# A small binder on the helices of a Spo0B-type protein

The surface this binder covers is built from helices, with leucines and valines lying among polar and charged side chains. It belongs to a sensor kinase Spo0B-type protein from Alicyclobacillus. The binder is an 83-residue miniprotein that meets it with several strands and their loops. Every structure and outcome here is computed, and nothing rests on a binding measurement.

Target sequence: MPNGEPQPSPAAQFRTHRHDVLNELQLIRAYLQMERPAQAVAVVDRLSTWLQSLTTWQISAGAFGEQLMWTAAVCPHVLLDSFTCQIPPVDDVVEQFCRWLKMWNDELSIRGQRGRLCVTVDQSGFRIMCSDEEVVKRIDEWTGAYPDLDFVVNRW

Starting binder: DDDEFGFEFDDDDDNEVEKYKFKDGGELILKFDDSNFLELKLKYPDGSEWIIKFDLTDDDLVEAFEYRDAKGEVIEERSFYPR

The predicted pose of the binder on its target:
């Protein structure tokens, strides 16, 4: 089961992230060589937005959220808008969130889409608000698979 | 910026610089070493800039970005790195 596999090391996750960033940079160069500068700028804007999202993870998650940061670094289809942590999260709940995040990123990737994410961590656990039109269809399934995550219907 | 298209040379070892000037006044500058990207700078027509830099050593995977307004003031500066 995917849940039983060892988690990649932080270094391995970052090498995957670096590879994804380098691919974006090569795409920018390719568009310029094809004389398509508008598309090149669009890739730059996309990359910039992605890296700003990772910085938000780093600032918001700090020392207790390092697993979240590494997971987010390999999830380019998810953009973090806000992360508010009122109580340090429990490791098992953090692991559930990371598994959900990877699954959601993969689904967004297949659909060629990006999703926006707001997270609040309090006494009740992770409260998750995401901008995915599929949330309404998936909320019962996600709640069953990730019982310590509280999914809120998209309000973007 | 007075730099002529394609004339700027970096004697810093194997670094290469490619500059693409757009007709609207914007500019995209790529600096790299043997196909590895070290810096990307996008200069918008109003003079503001977005910059990303990499430290490409294996032990030090650092991404840094910087946003400057049209007056050259740093509006945002952040680094993302493994710990």
């Amino acid at each position: 089961m995917p849940n039983g596999e060892p988690q990649p090391s932080p270094a391995a996750q970052f090498r995957t992230h670096r590879h994804d960033v380098l691919n974006e940079l090569q795409l920018i160069r390719a568009y310029l060589q094809m004389e398509r500068p508008a598309q090149a700028v669009a890739v730059v804007d996309r990359l910039s937005t992605w890296l700003q999202s990772l910085t938000t993870w780093q600032i918001s998650a700090g020392a207790f959220g390092e697993q979240l940061m590494w997971t987010a670094a390999v999830c380019p289809h998810v953009l973090l808008d806000s992360f508010t942590c009122q109580i340090p999260p429990v490791d098992d709940v953090v692991e559930q969130f990371c598994r959900w995040l990877k699954m959601w990123n993969d689904e967004l990737s297949i659909r060629g889409q990006r999703g926006r994410l707001c997270v609040t961590v309090d006494q009740s656990g992770f409260r998750i608000m995401c901008s995915d039109e599929e949330v309404v269809k998936r909320i019962d399934e996600w709640t069953g698979a990730y019982p310590d995550l509280d999914f809120v219907v998209n309000r973007w | 910026d007075d730099d002529e298209f394609g004339f700027e040379f970096d004697d810093d070892d194997d670094n290469e610089v490619e500059k693409y000037k757009f007709k609207d006044g914007g500019e995209l500058i790529l600096k790299f070493d043997d196909s590895n990207f070290l810096e990307l700078k996008l200069k918008y027509p109003d003079g503001s800039e977005w910059i990303i830099k990499f430290d490409l050593t294996d032990d030090d995977l650092v991404e840094a970005f910087e946003y400057r307004d049209a007056k050259g003031e740093v509006i945002e500066e952040r680094s993302f790195y493994p710990r």

Each mutant carries two replacements in the binder and is compared with the parent sequence, meaning the best design up to that point.

## 1. Positions 15 and 79

We begin with N to I at position 15 and S to F at position 79, and the mutant comes out behind in the prediction. In the parent sequence, loop residue N15 makes no lasting contact, while S79, on strand 6, only grazes target Q58. Both become hydrophobic, but the mutant cannot be placed reliably, and those sparse contacts do not explain why.

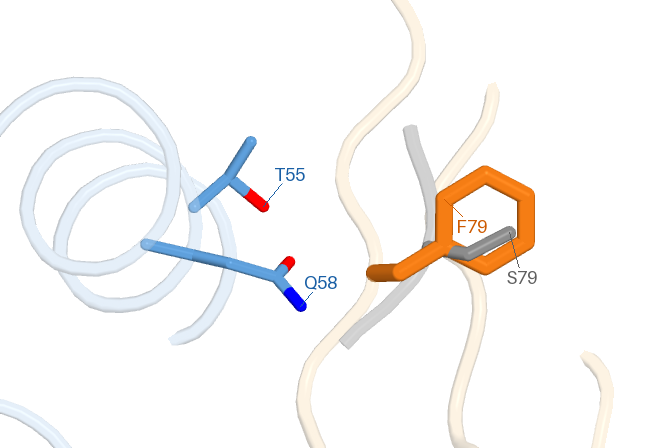
S to F at position 79, overlaid on the parent pose near target T55 and Q58, with the old side chain gray, the new one orange and target residues blue. The close-ups each come from a single predicted structure, whose polar contacts are dashed; only those that persist from model to model count as bonds in the text.

## 2. Positions 40 and 82

With L to A at position 40 and P to G at position 82, the prediction puts the mutant far behind. Binder L40 reaches from strand 3 to target L25 and V44, and loop residue P82 rests against target F14 and W70. No dependable pose remains. Both replacements remove nonpolar surface, and glycine may also loosen the tail.

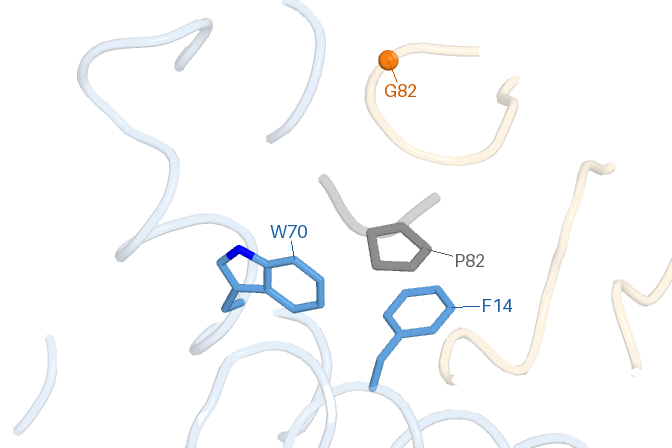
P to G at position 82, overlaid on the parent pose beside target F14 and W70.

## 3. Positions 30 and 78

Next come L to F at position 30 and R to S at position 78, which together come out ahead in the prediction. On strand 2, leucine meets only target R29, whereas phenylalanine also reaches I28 and L32. On strand 6, serine keeps arginine's contact with target T55 and adds a hydrogen bond, although binder L42 loses target V44. Either the broader ring or the new bond could account for the gain. This mutant becomes the parent sequence.

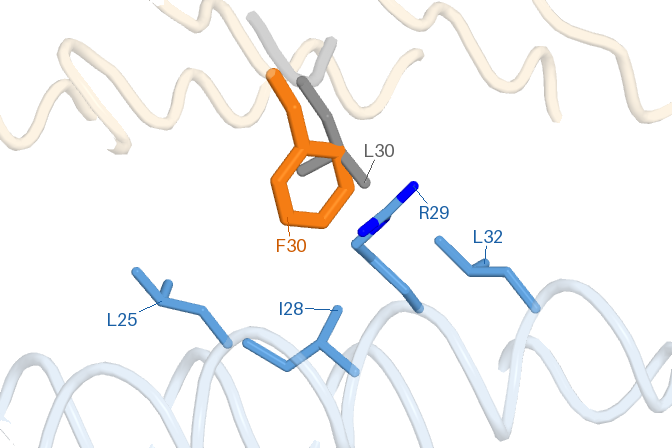
L to F at position 30, with target L25, I28, R29 and L32.

## 4. Positions 40 and 83

The mutant with L to I at position 40 and R to I at position 83 falls behind in the prediction. In this parent sequence, L40 only brushes target L25, I28 and V44, and isoleucine no longer reaches V44. Residue 83 skims target E66 either way. Branching nearer the backbone may fit less well, or the lost positive charge near E66 may matter.

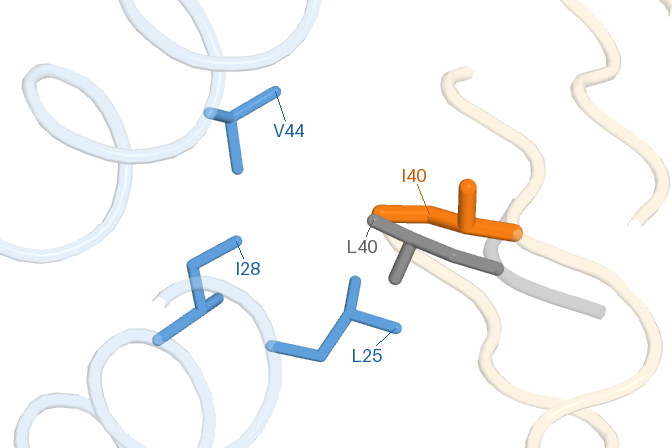
L to I at position 40, near target L25, I28 and V44.

## 5. Positions 30 and 78

F to Y at position 30, paired with S to L at position 78, comes out about level in the prediction. Tyrosine keeps target R29 but trades I28 and L32 for L25. Leucine stays against target T55 without the hydrogen bond. Binder D59 gains target A11, while binder F37 loses target L22 and R29. These shifts may offset one another, and the parent sequence stays.

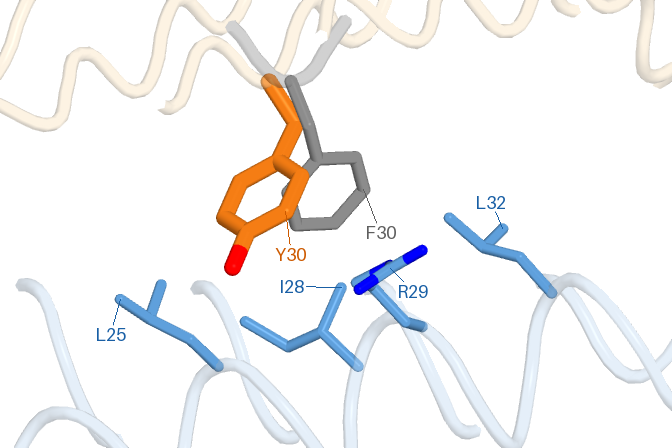
F to Y at position 30, with target L25, I28, R29 and L32.

## 6. Positions 22 and 60

Here we have F to E at position 22 and D to S at position 60, and the prediction leaves the mutant behind. Binder F22, on strand 1, covers target P37 and V41. Glutamate holds neither, as one might expect of a charge facing a nonpolar patch. Loop position 60 has no stable contact before or after, and binder F37 again loses target L22 and R29.

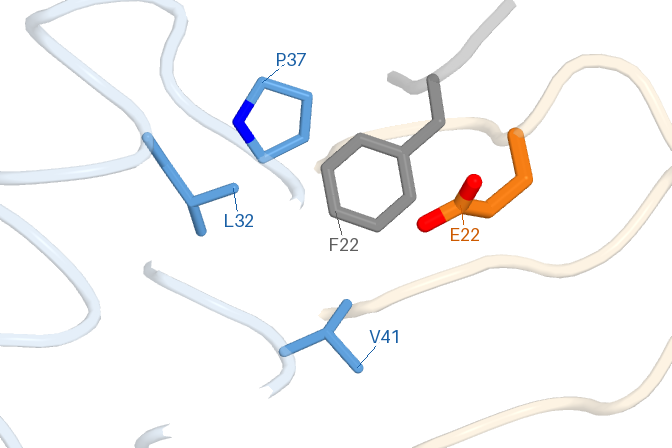
F to E at position 22, near target L32, P37 and V41.

## 7. Positions 80 and 81

F to S at position 80 and Y to T at position 81 send the mutant far behind in the prediction. On strand 6, binder F80 nestles among target L54, Q58, M69 and A73, while Y81 leans on Q58 and hydrogen-bonds to it through the backbone. Two small polar side chains probably cannot replace that much surface, and the mutant's placement becomes uncertain.

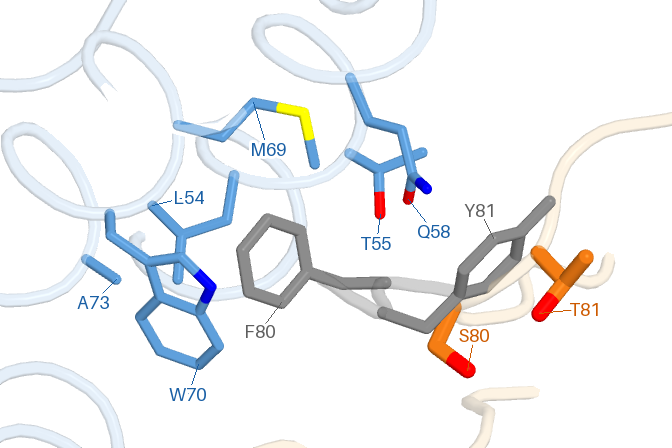
F to S at position 80 and Y to T at position 81, overlaid on the parent pose near target L54, Q58, M69 and A73.

## 8. Positions 28 and 50

Take L to H at position 28 with W to F at position 50: the mutant comes out far behind in the prediction. Binder L28, on strand 2, lies against target L32 and V44, and W50, on strand 4, against target S48. No trustworthy pose emerges. Histidine brings polarity to a greasy spot, and phenylalanine is smaller than tryptophan and lacks its NH donor, so either could be responsible.

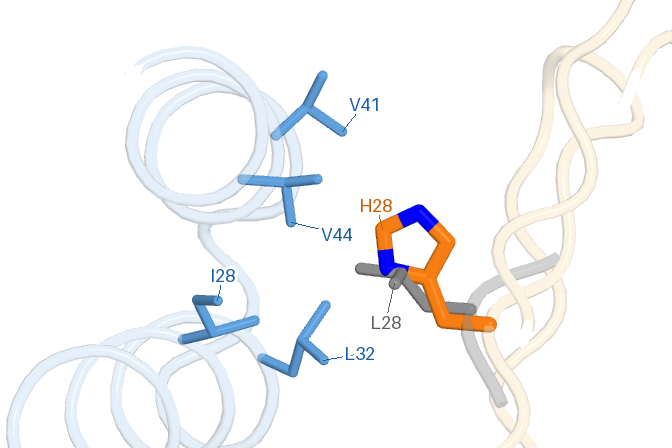
L to H at position 28, overlaid on the parent pose near target I28, L32, V41 and V44.

## 9. Positions 7 and 20

For F to L at position 7 and Y to Q at position 20, the predicted result is far behind the parent sequence. Loop residue F7 has no persistent target contact, whereas Y20, on strand 1, lies over target L32. Glutamine would cover that leucine less well, but the mutant's position is unresolved, and an effect of F7 on the binder's own fold remains possible.

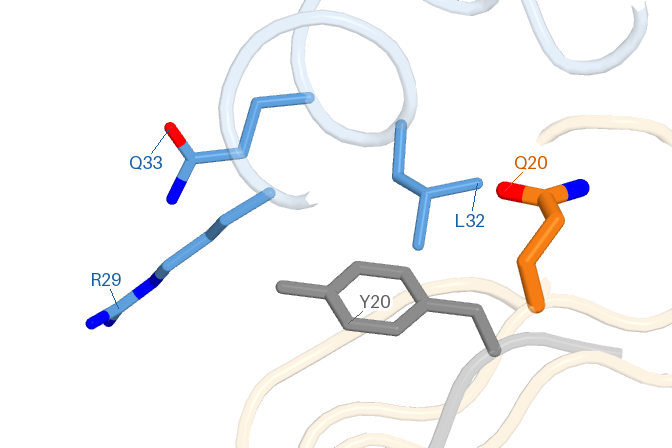
Y to Q at position 20, near target R29, L32 and Q33.

## 10. Positions 37 and 80

Combining F to N at position 37 with F to A at position 80 drops the mutant far behind in the prediction. Binder F37, on strand 3, spans target L22, L25, Q26 and R29, while F80 occupies the site around target L54 and M69. Removing rings from two separate patches plausibly explains why no convincing complex is found.

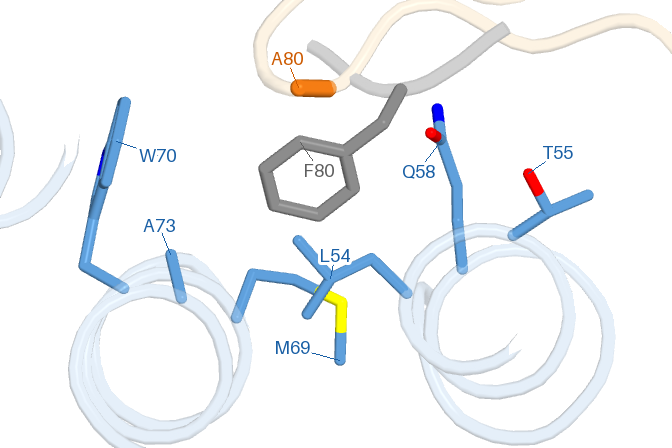
F to A at position 80, among target L54, Q58, M69 and A73.

## 11. Positions 65 and 78

Now consider F to M at position 65 and S to D at position 78. This mutant comes out far ahead in the prediction. On strand 5, methionine keeps target L51 and exchanges T55 for Q52. Aspartate stays against target T55 without serine's hydrogen bond, and binder W50 gains a hydrogen bond to target S48. Flexible methionine may let the strands settle more snugly, though neither replacement is tested alone. Both pass into the new parent sequence.

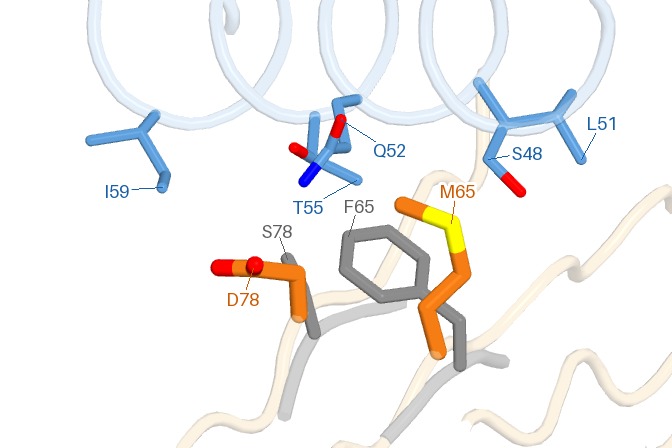
F to M at position 65 and S to D at position 78, with target S48, L51, Q52 and T55.

## 12. Positions 20 and 50

Y to W at position 20 plus W to L at position 50 ends up far behind in the prediction. The new tryptophan keeps target L32 and adds Q33. Leucine still touches target S48 but gives up the hydrogen bond and Q52. Binder L42 gains target V41 and V44, and binder M65 gains target S48. However, binder L61 loses target W70, and binder E63 loses target H17 altogether. The binder seems to shift, sacrificing polar anchors for other packing.

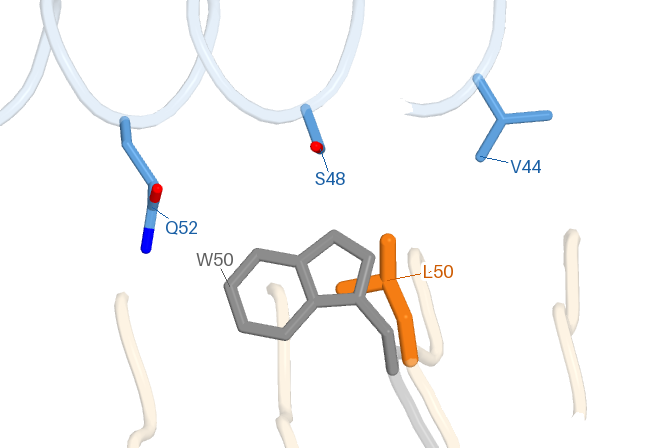
W to L at position 50, near target V44, S48 and Q52.

## 13. Positions 7 and 61

The prediction places F to L at position 7, this time with L to F at position 61, far behind. Binder L61 fits from its loop against target F14, H17 and W70. A rigid ring might crowd these neighbors, but no reliable pose is available to show it. Position 7, which lacks a regular target partner, could also contribute.

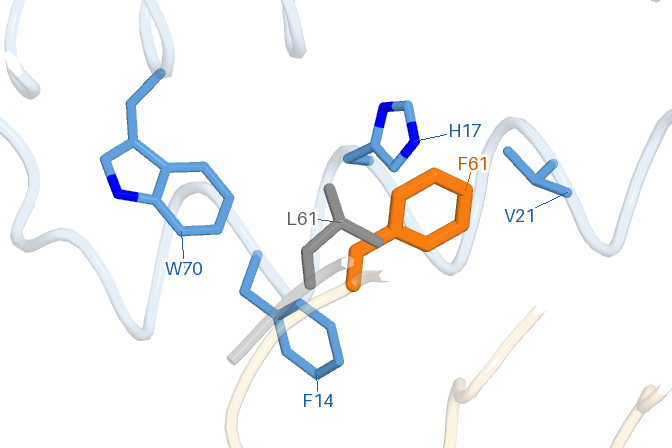
L to F at position 61, overlaid on the parent pose near target F14, H17, V21 and W70.

## 14. Positions 20 and 81

With Y to W at position 20 and Y to F at position 81, the mutant trails far behind in the prediction and cannot be positioned with any assurance. The parent tyrosines meet target L32 and Q58, respectively. The hydrogen bond to Q58 uses the binder's backbone, which phenylalanine retains, so the contacts offer no clear explanation. Both mutants carrying W20 fare badly, which casts suspicion on its bulk.

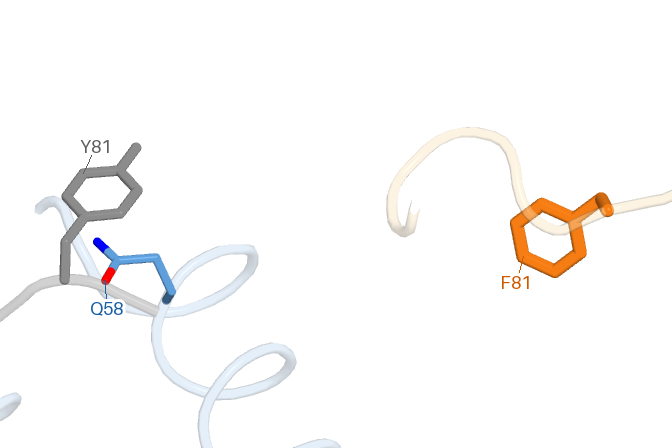
Y to F at position 81, overlaid on the parent pose beside target Q58.

## 15. Positions 18 and 63

E to A at position 18 and E to G at position 63 put the mutant far behind in the prediction. Binder E18, on strand 1, forms a salt bridge with target R29, and E63, on strand 5, lies against target H17 and hydrogen-bonds to it. Neither new residue can supply those interactions, and glycine may also weaken the strand. The binding pose becomes doubtful.

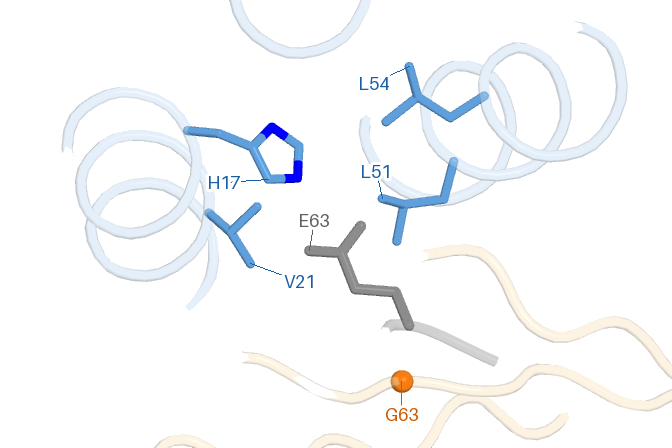
E to G at position 63, near target H17, V21, L51 and L54.

## 16. Positions 40 and 54

When L to E at position 40 joins F to L at position 54, the mutant comes out far behind in the prediction. Binder L40 touches target L25 and V44, and F54, on strand 4, covers target V21 and L25. Burying a charge here is likely costly, and the smaller leucine may leave a gap. The mutant has no well-defined placement.

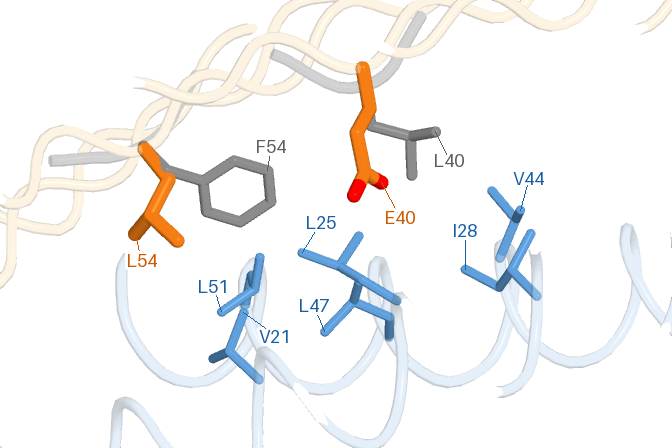
L to E at position 40 and F to L at position 54, overlaid on the parent pose near target V21, L25 and V44.

## 17. Positions 50 and 80

The pairing of W to L at position 50 and F to L at position 80 lands far behind in the prediction, without a credible pose. Binder W50 contacts target S48 and Q52, with a hydrogen bond to S48, and F80 sits among target L54, Q58, M69 and A73. Leucine preserves hydrophobicity, so the loss suggests that size, shape or that bond matters too.

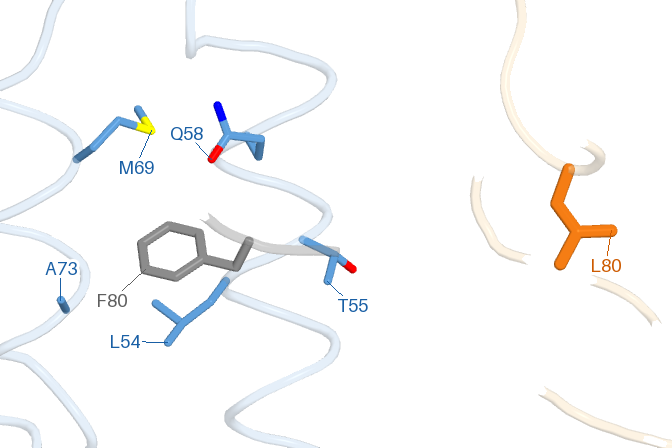
F to L at position 80, overlaid on the parent pose among target L54, Q58, M69 and A73.

## 18. Positions 5 and 18

After F to V at position 5 and E to Q at position 18, the mutant comes out behind in the prediction. Loop residue 5 touches target P37 either way. Glutamine turns the salt bridge with target R29 into a hydrogen bond, which suggests that the charge is useful. Binder F30 also loses target L32, and binder R83 loses its salt bridge with target E66.

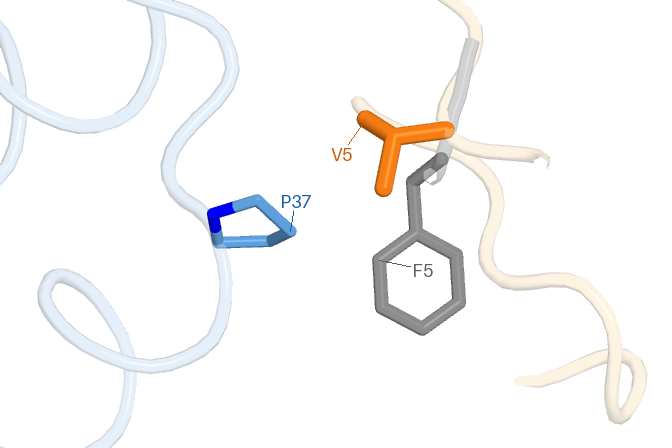
F to V at position 5, beside target P37.

## 19. Positions 7 and 80

F to I at position 7 and F to M at position 80 leave the mutant far behind in the prediction, with its placement unsettled. Methionine may not fill the site around target L54, Q58, M69 and A73 as a flat ring does. Yet every mutant altering binder F7 also fares badly, although that residue has no consistent target contact, so the cause remains shared or uncertain.

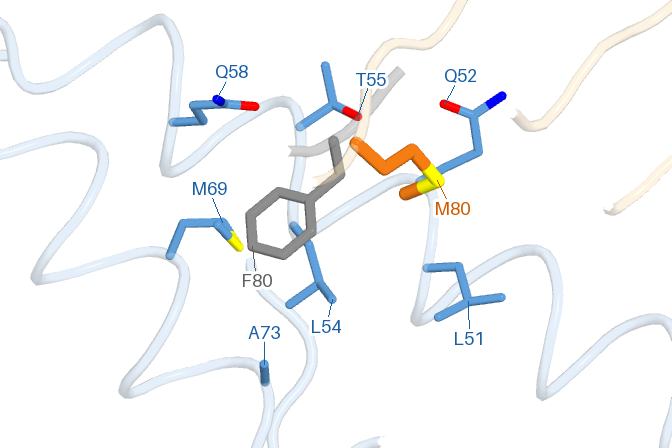
F to M at position 80, among target L54, Q58, M69 and A73.

## What this target asks of a binder

The best design is mutant 11, which carries F30, M65 and D78. It comes out far ahead of the start in the prediction, with a confidently modelled interface.

Final binder: DDDEFGFEFDDDDDNEVEKYKFKDGGELIFKFDDSNFLELKLKYPDGSEWIIKFDLTDDDLVEAMEYRDAKGEVIEEDSFYPR

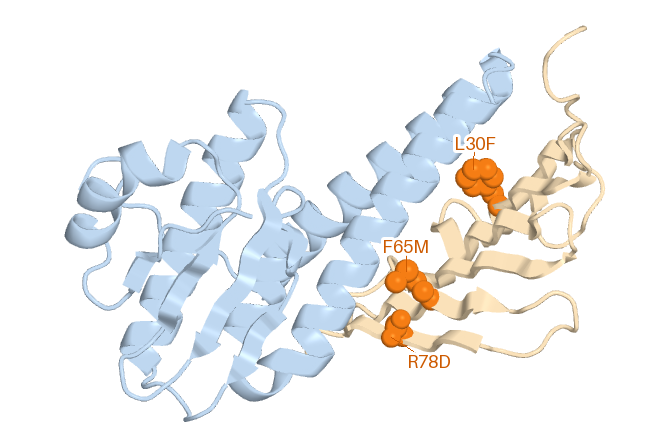
The final complex, with the target pale blue, the binder pale orange and side chains that differ from the start as orange spheres.

Since replacements always come in pairs, preferences at single positions are inferences. The predictions favor broad nonpolar cover. Binder Y20, F22, L28 and F30 gather around target L32, while binder F37, L40 and F54 surround target L25. Binder L61 and P82 meet target W70, and binder F80 fills the site by target L54 and M69, where every mutant with an alternative falls far behind.

They also favor matched polar partners: binder E18 with target R29, binder E63 with target H17, tryptophan at binder position 50 with target S48, and possibly binder R83 with target E66. Flexible M65 with small, polar D78 is the preferred binder pairing along target L51 to T55.

The predictions argue against charged or polar side chains on the nonpolar patches, against shrinking the rings at binder positions 37, 50, 54 and 80, and against extra bulk at 20 or 61. They also favor keeping binder F7, despite its lack of a lasting target contact.